# Mutating a nanobody against a DUF2218 protein

A lysine on a helix of the target, a DUF2218 domain-containing protein from Chloroflexota, met the starting nanobody in several ways: through salt bridges, nonpolar packing and a backbone hydrogen bond. All structures and outcomes described here were computed, and no affinity was measured.

Target sequence: METNVLTAEATVATANASKIMKWLCGHFKMKVPAEYNDVSGHVNFPFGVCTMTATDTALLIRVQAPDAESFERVKLVVSDHLERFGRKEALTVVWQN

Starting nanobody: EVQLLESGGGLVQPGGSLRLSCAASGRSFSFLSIGWFRQAPGKGREFVATISSNGGSTYYGDSVKGRFTISRDNSKNTAYLQMNSLRAEDTAVYYCAADLVRNISLRNPNYVDYWGQGTQVTVSS

Computed backbone of the complex, before any changes:
Amino acid sequence: METNVLTAEATVATANASKIMKWLCGHFKMKVPAEYNDVSGHVNFPFGVCTMTATDTALLIRVQAPDAESFERVKLVVSDHLERFGRKEALTVVWQN
Amino acid sequence: EVQLLESGGGLVQPGGSLRLSCAASGRSFSFLSIGWFRQAPGKGREFVATISSNGGSTYYGDSVKGRFTISRDNSKNTAYLQMNSLRAEDTAVYYCAADLVRNISLRNPNYVDYWGQGTQVTVSS
Repeated sequence: METNVLTAEATVATANASKIMKWLCGHFKMKVPAEYNDVSGHVNFPFGVCTMTATDTALLIRVQAPDAESFERVKLVVSDHLERFGRKEALTVVWQN
Repeated sequence: EVQLLESGGGLVQPGGSLRLSCAASGRSFSFLSIGWFRQAPGKGREFVATISSNGGSTYYGDSVKGRFTISRDNSKNTAYLQMNSLRAEDTAVYYCAADLVRNISLRNPNYVDYWGQGTQVTVSS
């Protein structure tokens, strides 16, 4: 049986990308497997995977999931948490397929 | 952003009943595990009850077991706490709590992703 992986990407402009990424990954690591350093992050949710790369000007995000429900969930979890941690900067996440 | 809004609090006599509601915004409700915590004056937040995202598992704090029932209606994006046989020691602000990341019991307040604003329950004769 063949399965397809659904993916989406987002670029969030911020000078604080590494700090925000570490807050997100640290929060998620309390609940699910996650690993991160100053420049990259990887989070394994039960419903999908999120990878992040922090540059000097942006946080680059990729999510993937095995089905449509899981895909909506992983996008929602990541975007909602990022927007909460980035509220002082009014950060928003716009997903691109 | 997920937002939780509690309602149904009030003043009730000992032995009475109240039903609290927790309405969640947006399309995320079916993903949330929901819990109720309470905070009496001068105390920390105490776990009351939790229900899994699909409604299949419930857990209760020892002080409320047998008297309180948590339920959810995913079609209305709402969770409920039915509180029966209320006692003076049940007086507290009751907070709805949710976790979007895991489907397991939401007993530890440190795992809560979202808190409601709270609703006051006062049990007094």

Numbering runs sequentially along each chain, without an antibody scheme. That lysine, target K31, paired with binder D99 and D113 in CDR3, while the binder's CDR1 lay against target E69, R73 and L76. Each mutant was built from and compared with the reference, the best design up to that point.

## F31→K + Y114→Q

This mutant scored far below the starting design. Binder F31 in CDR1 had rested on target E69, R73 and L76, and binder Y114 in CDR3 on target D80 and R84. Removing both rings probably cost packing surface, but the mutant could not be placed reliably.

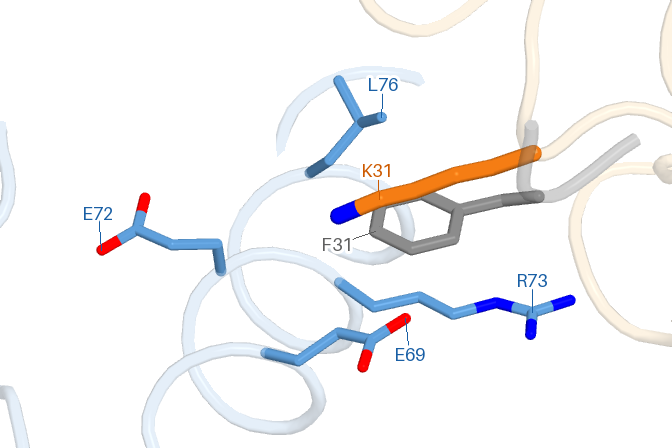
F31→K beside target E69, E72, R73 and L76, with the old side chain gray, the new one orange and target residues blue. These views use one predicted model apiece and draw its polar contacts as dashes; the description keeps to bonds found in a majority of the models.

## F31→Y + V101→W + N103→Y + D113→T

Predicted binding was sharply reduced. In CDR3, V101 had nestled against target F28, K31 and F45, where tryptophan may be too large. Threonine also lacked the charge that D113 had offered target K31. No dependable structure emerged to check either idea.

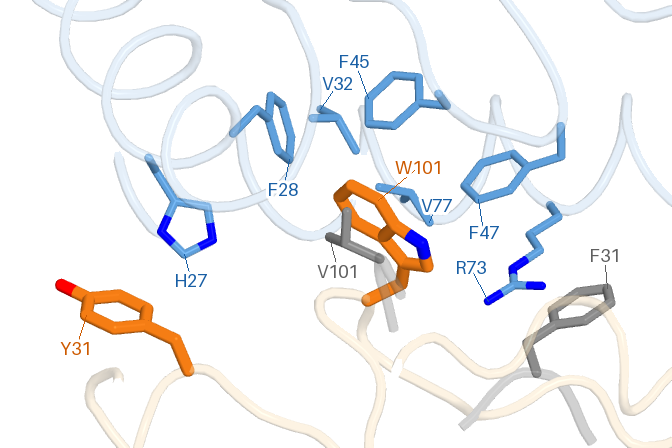
V101→W and F31→Y with nearby target residues, including F28, F45 and R73.

## V101→I + D113→R

The pair brought a large predicted loss. Besides its salt bridge, binder D113 had hydrogen-bonded to target H27 and H81. Arginine would put positive charge near target K31 and R84, so repulsion is plausible, although the mutant's position was uncertain and isoleucine may have contributed.

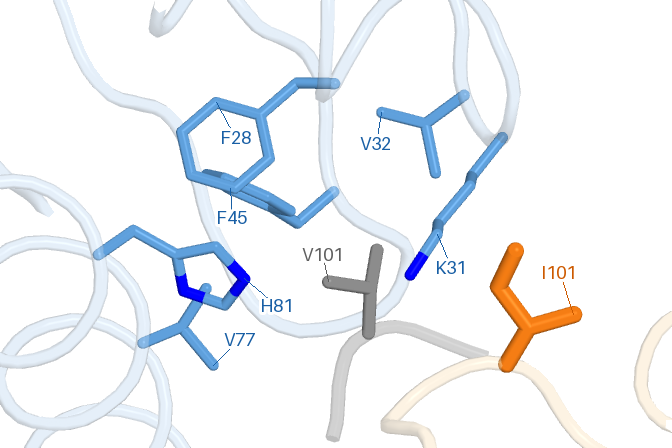
V101→I laid onto the earlier design's pose, near target F28, K31 and F45.

## V101→Q + N110→R + Y111→K + D113→Y

These CDR3 mutations were predicted to diminish binding greatly. They made the nonpolar V101 polar, removed an acid and added positive charges near target M30 and K31. That chemistry seems ill suited to a lysine's surroundings, though the new contacts could not be established.

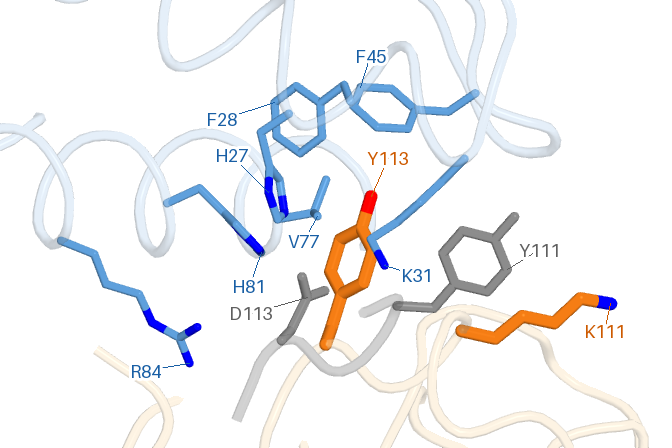
D113→Y and Y111→K near target H27, K31, H81 and R84.

## F31→Q + R102→D + N110→W + Y114→D

The mutant scored below the reference, which remained the starting design. Binder F31 and Y114 again lost their rings, and the aspartate at 114 may have repelled target D80. With no trustworthy model of the complex, the effects at binder positions 102 and 110 stayed unclear.

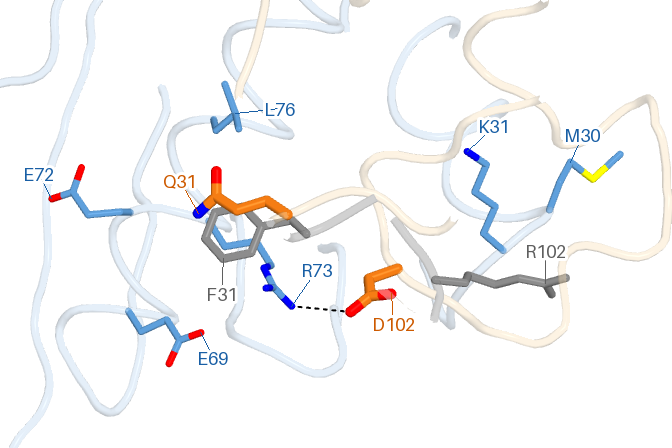
F31→Q and R102→D with target residues including K31, E69, R73 and L76.

## L100→S + R102→E + N103→A + Y111→L

Predicted binding improved, and all four CDR3 mutations were carried forward. Binder R102 had lain against the like-charged target K31, whereas E102 formed a salt bridge with target R73. Binder L111 kept the backbone hydrogen bond to target K31 and added packing against it and M30.

The smaller S100 and A103 gave up hydrogen bonds to target R73, and S100 also lost leucine's packing on target L76 and V77. Better charge pairing may have outweighed those losses, but no mutation was tested alone.

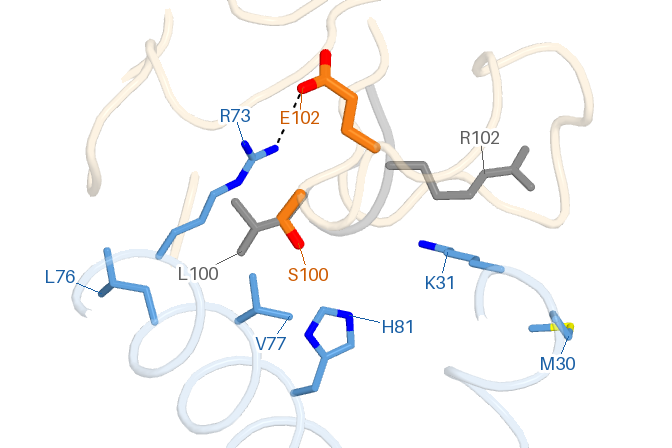
L100→S and R102→E near target K31, R73, L76 and V77.

## N108→S + N110→Q

A predicted gain made this mutant the new reference. In CDR3, position 108 had no lasting target contact before or after, and position 110 still only grazed target M30. Binder L111 even lost its packing on that methionine. The contacts did not explain the gain.

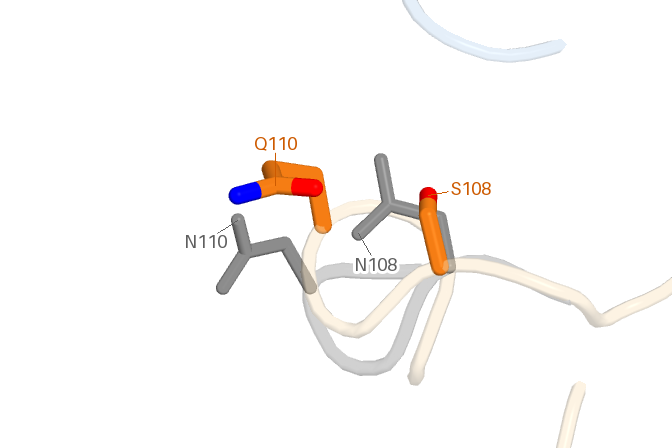
N110→Q and N108→S, with no target residue close enough to draw.

## S28→T + D113→S

This pair scored far below the reference. In CDR1, T28 packed more closely on target L76. Binder S113 hydrogen-bonded to target K31 and H81, but lacked aspartate's salt bridge and its bond to target H27, while binder V101 slipped off target F28. A neutral hydrogen bond may be a poor substitute for a charged pair here.

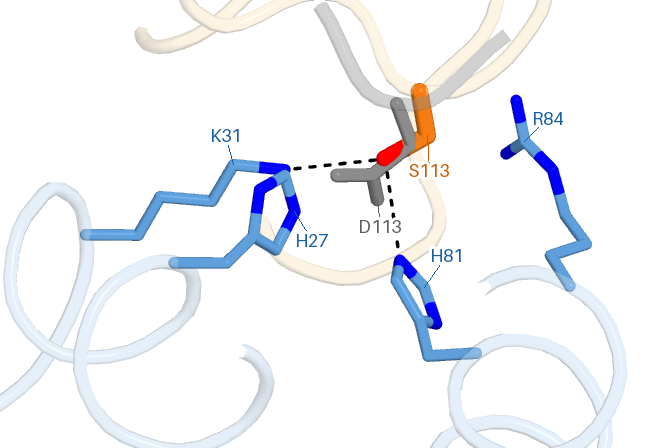
D113→S among target H27, K31, H81 and R84.

## R27→W + F31→M + I104→T + D113→S

Predicted binding fell steeply. Binder W27 in CDR1 extended its packing from target L76 to V77 and D80, but binder M31 lost touch with L76. The salt bridges from binder 113 to target K31 and from binder E102 to target R73 both disappeared. The added nonpolar surface apparently could not compensate.

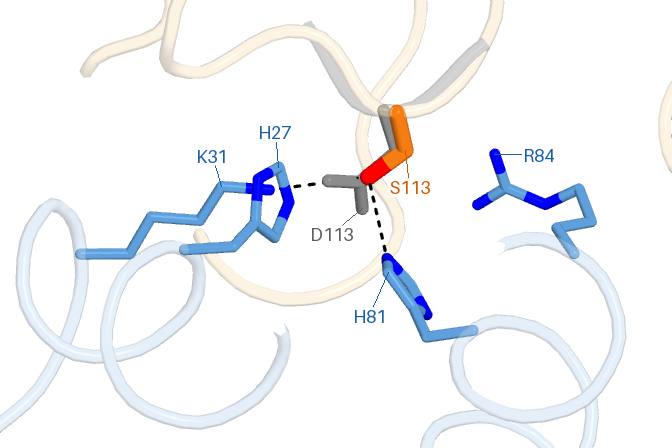
D113→S beside target H27, K31, H81 and R84.

## S100→L + E102→R + A103→N + Q110→N

Restoring these starting residues caused a large predicted loss. Binder L100 and N103 recovered their hydrogen bonds to target R73, and the leucine packed on target L76 and V77 again. However, binder 102 traded its salt bridge for a place against target K31. Charge pairing may have mattered more than the recovered contacts.

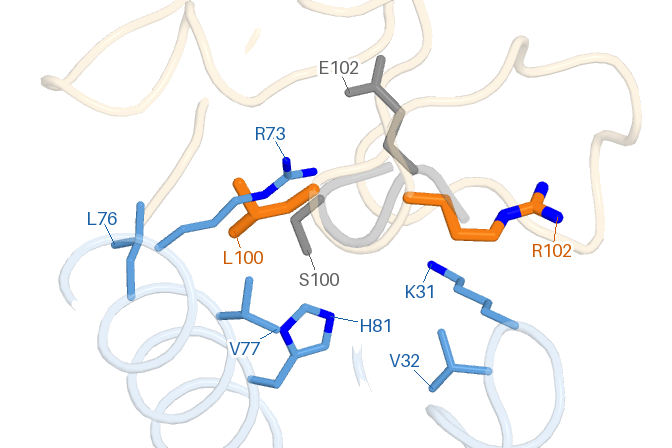
S100→L and E102→R near target K31, R73, L76 and V77.

## R27→L + V101→W + A103→K + L111→G

The combination was predicted to diminish binding severely, and its placement was unreliable. Binder A103 had packed against target P46, and binder V101 against target F28, K31 and F45. Larger side chains may have crowded both spots, while glycine could have loosened CDR3.

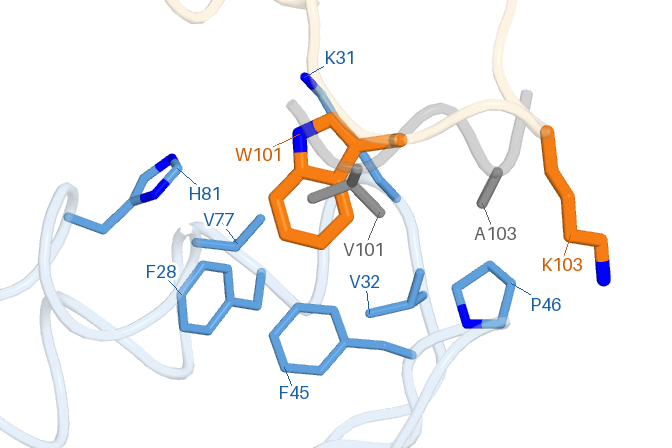
V101→W and A103→K near target F28, K31, F45 and P46.

## S28→N + F31→T + V101→I + L111→P

The score dropped far below the reference. Binder L111 had made a backbone hydrogen bond to target K31, which proline could disturb because it restricts the backbone and has no amide hydrogen. Threonine also removed the ring at binder 31. Without a credible pose, the causes remained unresolved.

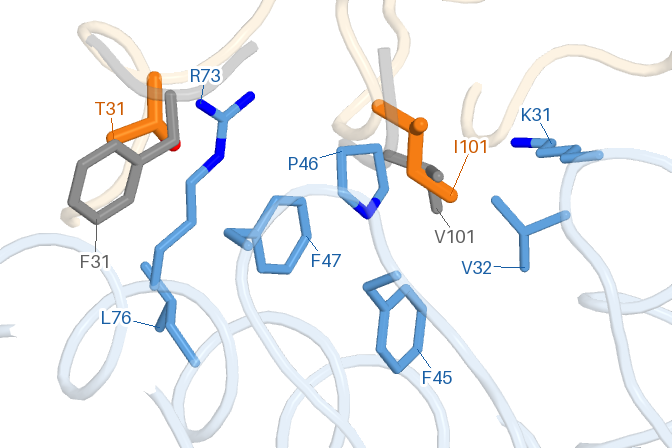
V101→I and F31→T with target residues including K31, F45, R73 and L76.

## I104→G + Y114→W

This CDR3 pair was predicted to boost binding and was kept in the reference. Binder Y114 had leaned on target R84, while the broader W114 ring covered target D80 and H81. Binder S28 gained packing on target L76 and a hydrogen bond to D80, although binder A103 drew back from target P46.

Binder 104 made no stable contact in either form. Tryptophan thus offers the more visible explanation, but glycine may have helped by altering the loop.

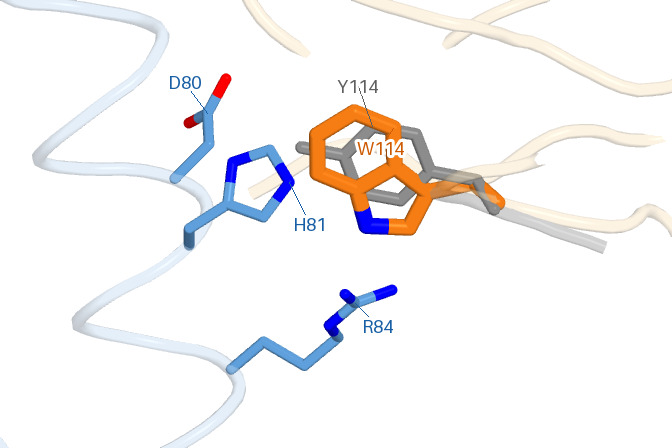
Y114→W beside target D80, H81 and R84.

## F31→Y + W114→Y

A large predicted loss followed. In the new reference, binder F31 had packed against target E69, E72, R73 and L76, and tyrosine kept only the last two. Binder Y114 left target D80 and H81 for R84. Either shift could have been costly.

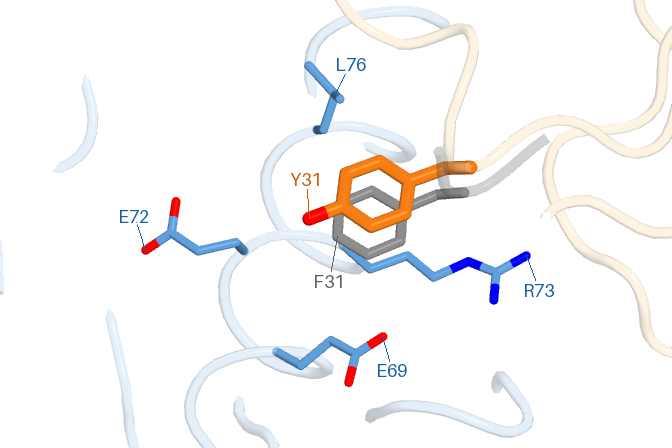
F31→Y against target E69, E72, R73 and L76.

## F31→L + W114→Y

Predicted binding was greatly reduced. Binder L31 retained the backbone hydrogen bond to target R73 but none of phenylalanine's packing, suggesting that a flat ring fits this helix better. The reversion at 114 clouded that comparison, since packing on target H81 was lost, as was binder S28's bond to target D80.

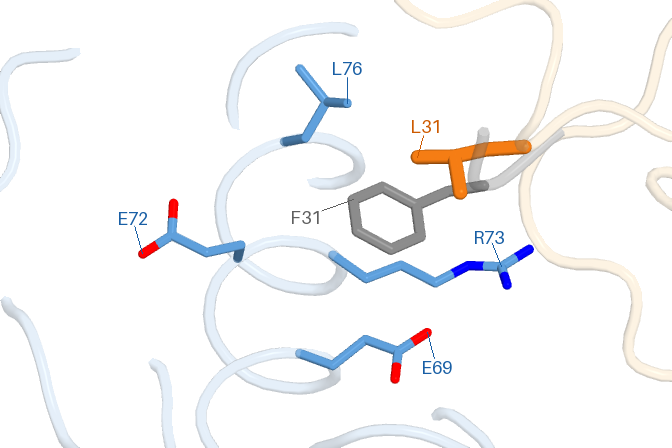
F31→L against target E69, E72, R73 and L76.

## E102→R + W114→Y

The double reversion scored far below the reference. Binder 102 again exchanged its salt bridge with target R73 for packing on target K31. Binder Y114 hydrogen-bonded to target D80 but lost tryptophan's packing, and binder S28 lost its contacts. The result supported E102 and W114 jointly without separating them.

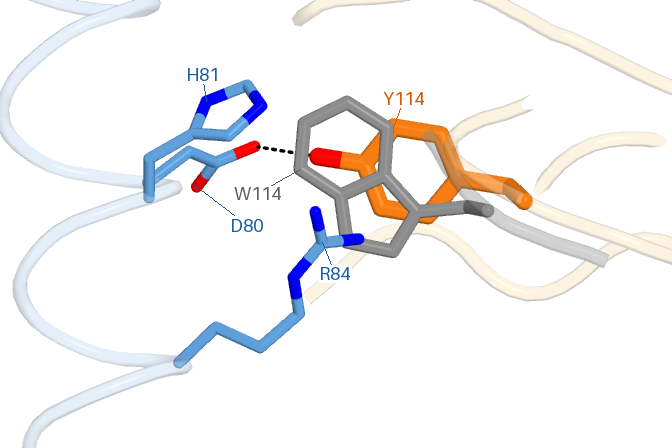
W114→Y beside target D80, H81 and R84.

## F31→Y + S53→W + A103→Y + Q110→T

These mutations produced a steep predicted loss. W53 in CDR2 reached target E69, but binder Y31 lost packing on target E69 and E72 and its backbone bond to R73. Binder Y103 found no steady partner, and E102's salt bridge broke. The added bulk may have disturbed the arrangement around target R73.

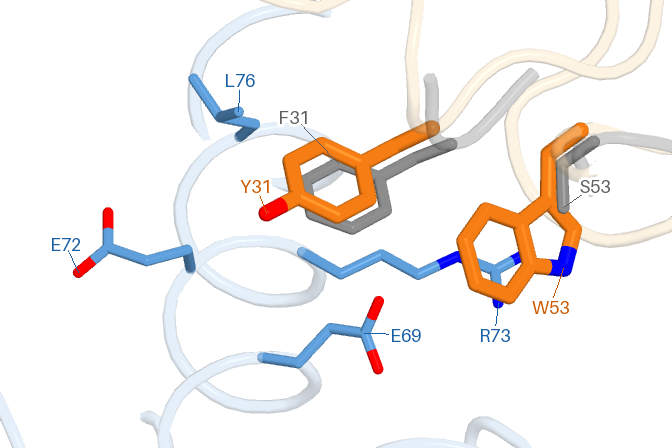
F31→Y and S53→W near target E69, E72, R73 and L76.

## S28→T + F31→I + S100→L + E102→G

Binding was predicted to weaken greatly. The mutant lacked both the ring at binder 31 and the acid at binder 102, each of which had engaged target R73. Their removal is a plausible cause, though the complex could not be modelled with confidence.

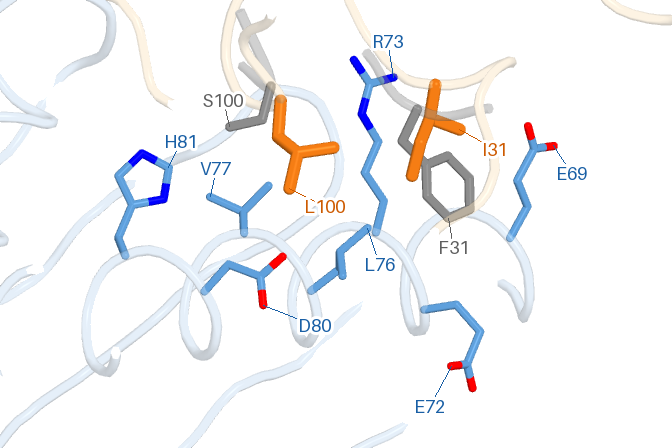
F31→I and S100→L with target residues including E69, R73, L76 and V77.

## The final design

The best design was the reference established by I104→G + Y114→W. It scored far above the start and had a confidently predicted interface. In all, it carried L100→S + R102→E + N103→A + I104→G + N108→S + N110→Q + Y111→L + Y114→W, every one in CDR3.

Final sequence: EVQLLESGGGLVQPGGSLRLSCAASGRSFSFLSIGWFRQAPGKGREFVATISSNGGSTYYGDSVKGRFTISRDNSKNTAYLQMNSLRAEDTAVYYCAADSVEAGSLRSPQLVDWWGQGTQVTVSS

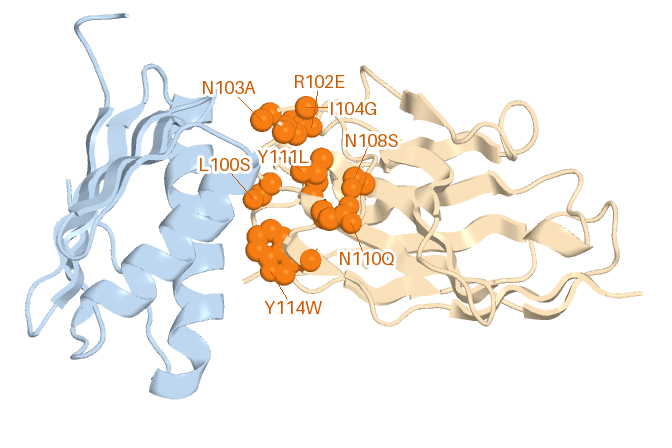
The whole final complex, with the target pale blue, the binder pale orange and side chains that differ from the start as orange spheres.

## What this target wants from a binder

Because mutations always came in groups, preferences at single positions are inferences. The predictions favored acids facing the target's basic residues: binder D99 and D113 at target K31, and binder E102 at target R73. Binder E1 and R27 added salt bridges to target R87 and E72, respectively, although E1 and D99 were never varied.

For packing, the predictions favored phenylalanine at binder 31 along target E69, E72, R73 and L76, a compact valine at 101 against target F28, K31 and F45, and tryptophan at 114 over target D80 and H81. Small residues at binder 100 and 103 accompanied these, as did hydrogen bonds from binder S28 to target D80 and from the binder L111 backbone to target K31.

The changes to avoid were those that recurred in lower-scoring mutants: replacing binder F31, enlarging V101, removing the negative charge at 102 or 113, and returning W114 to tyrosine.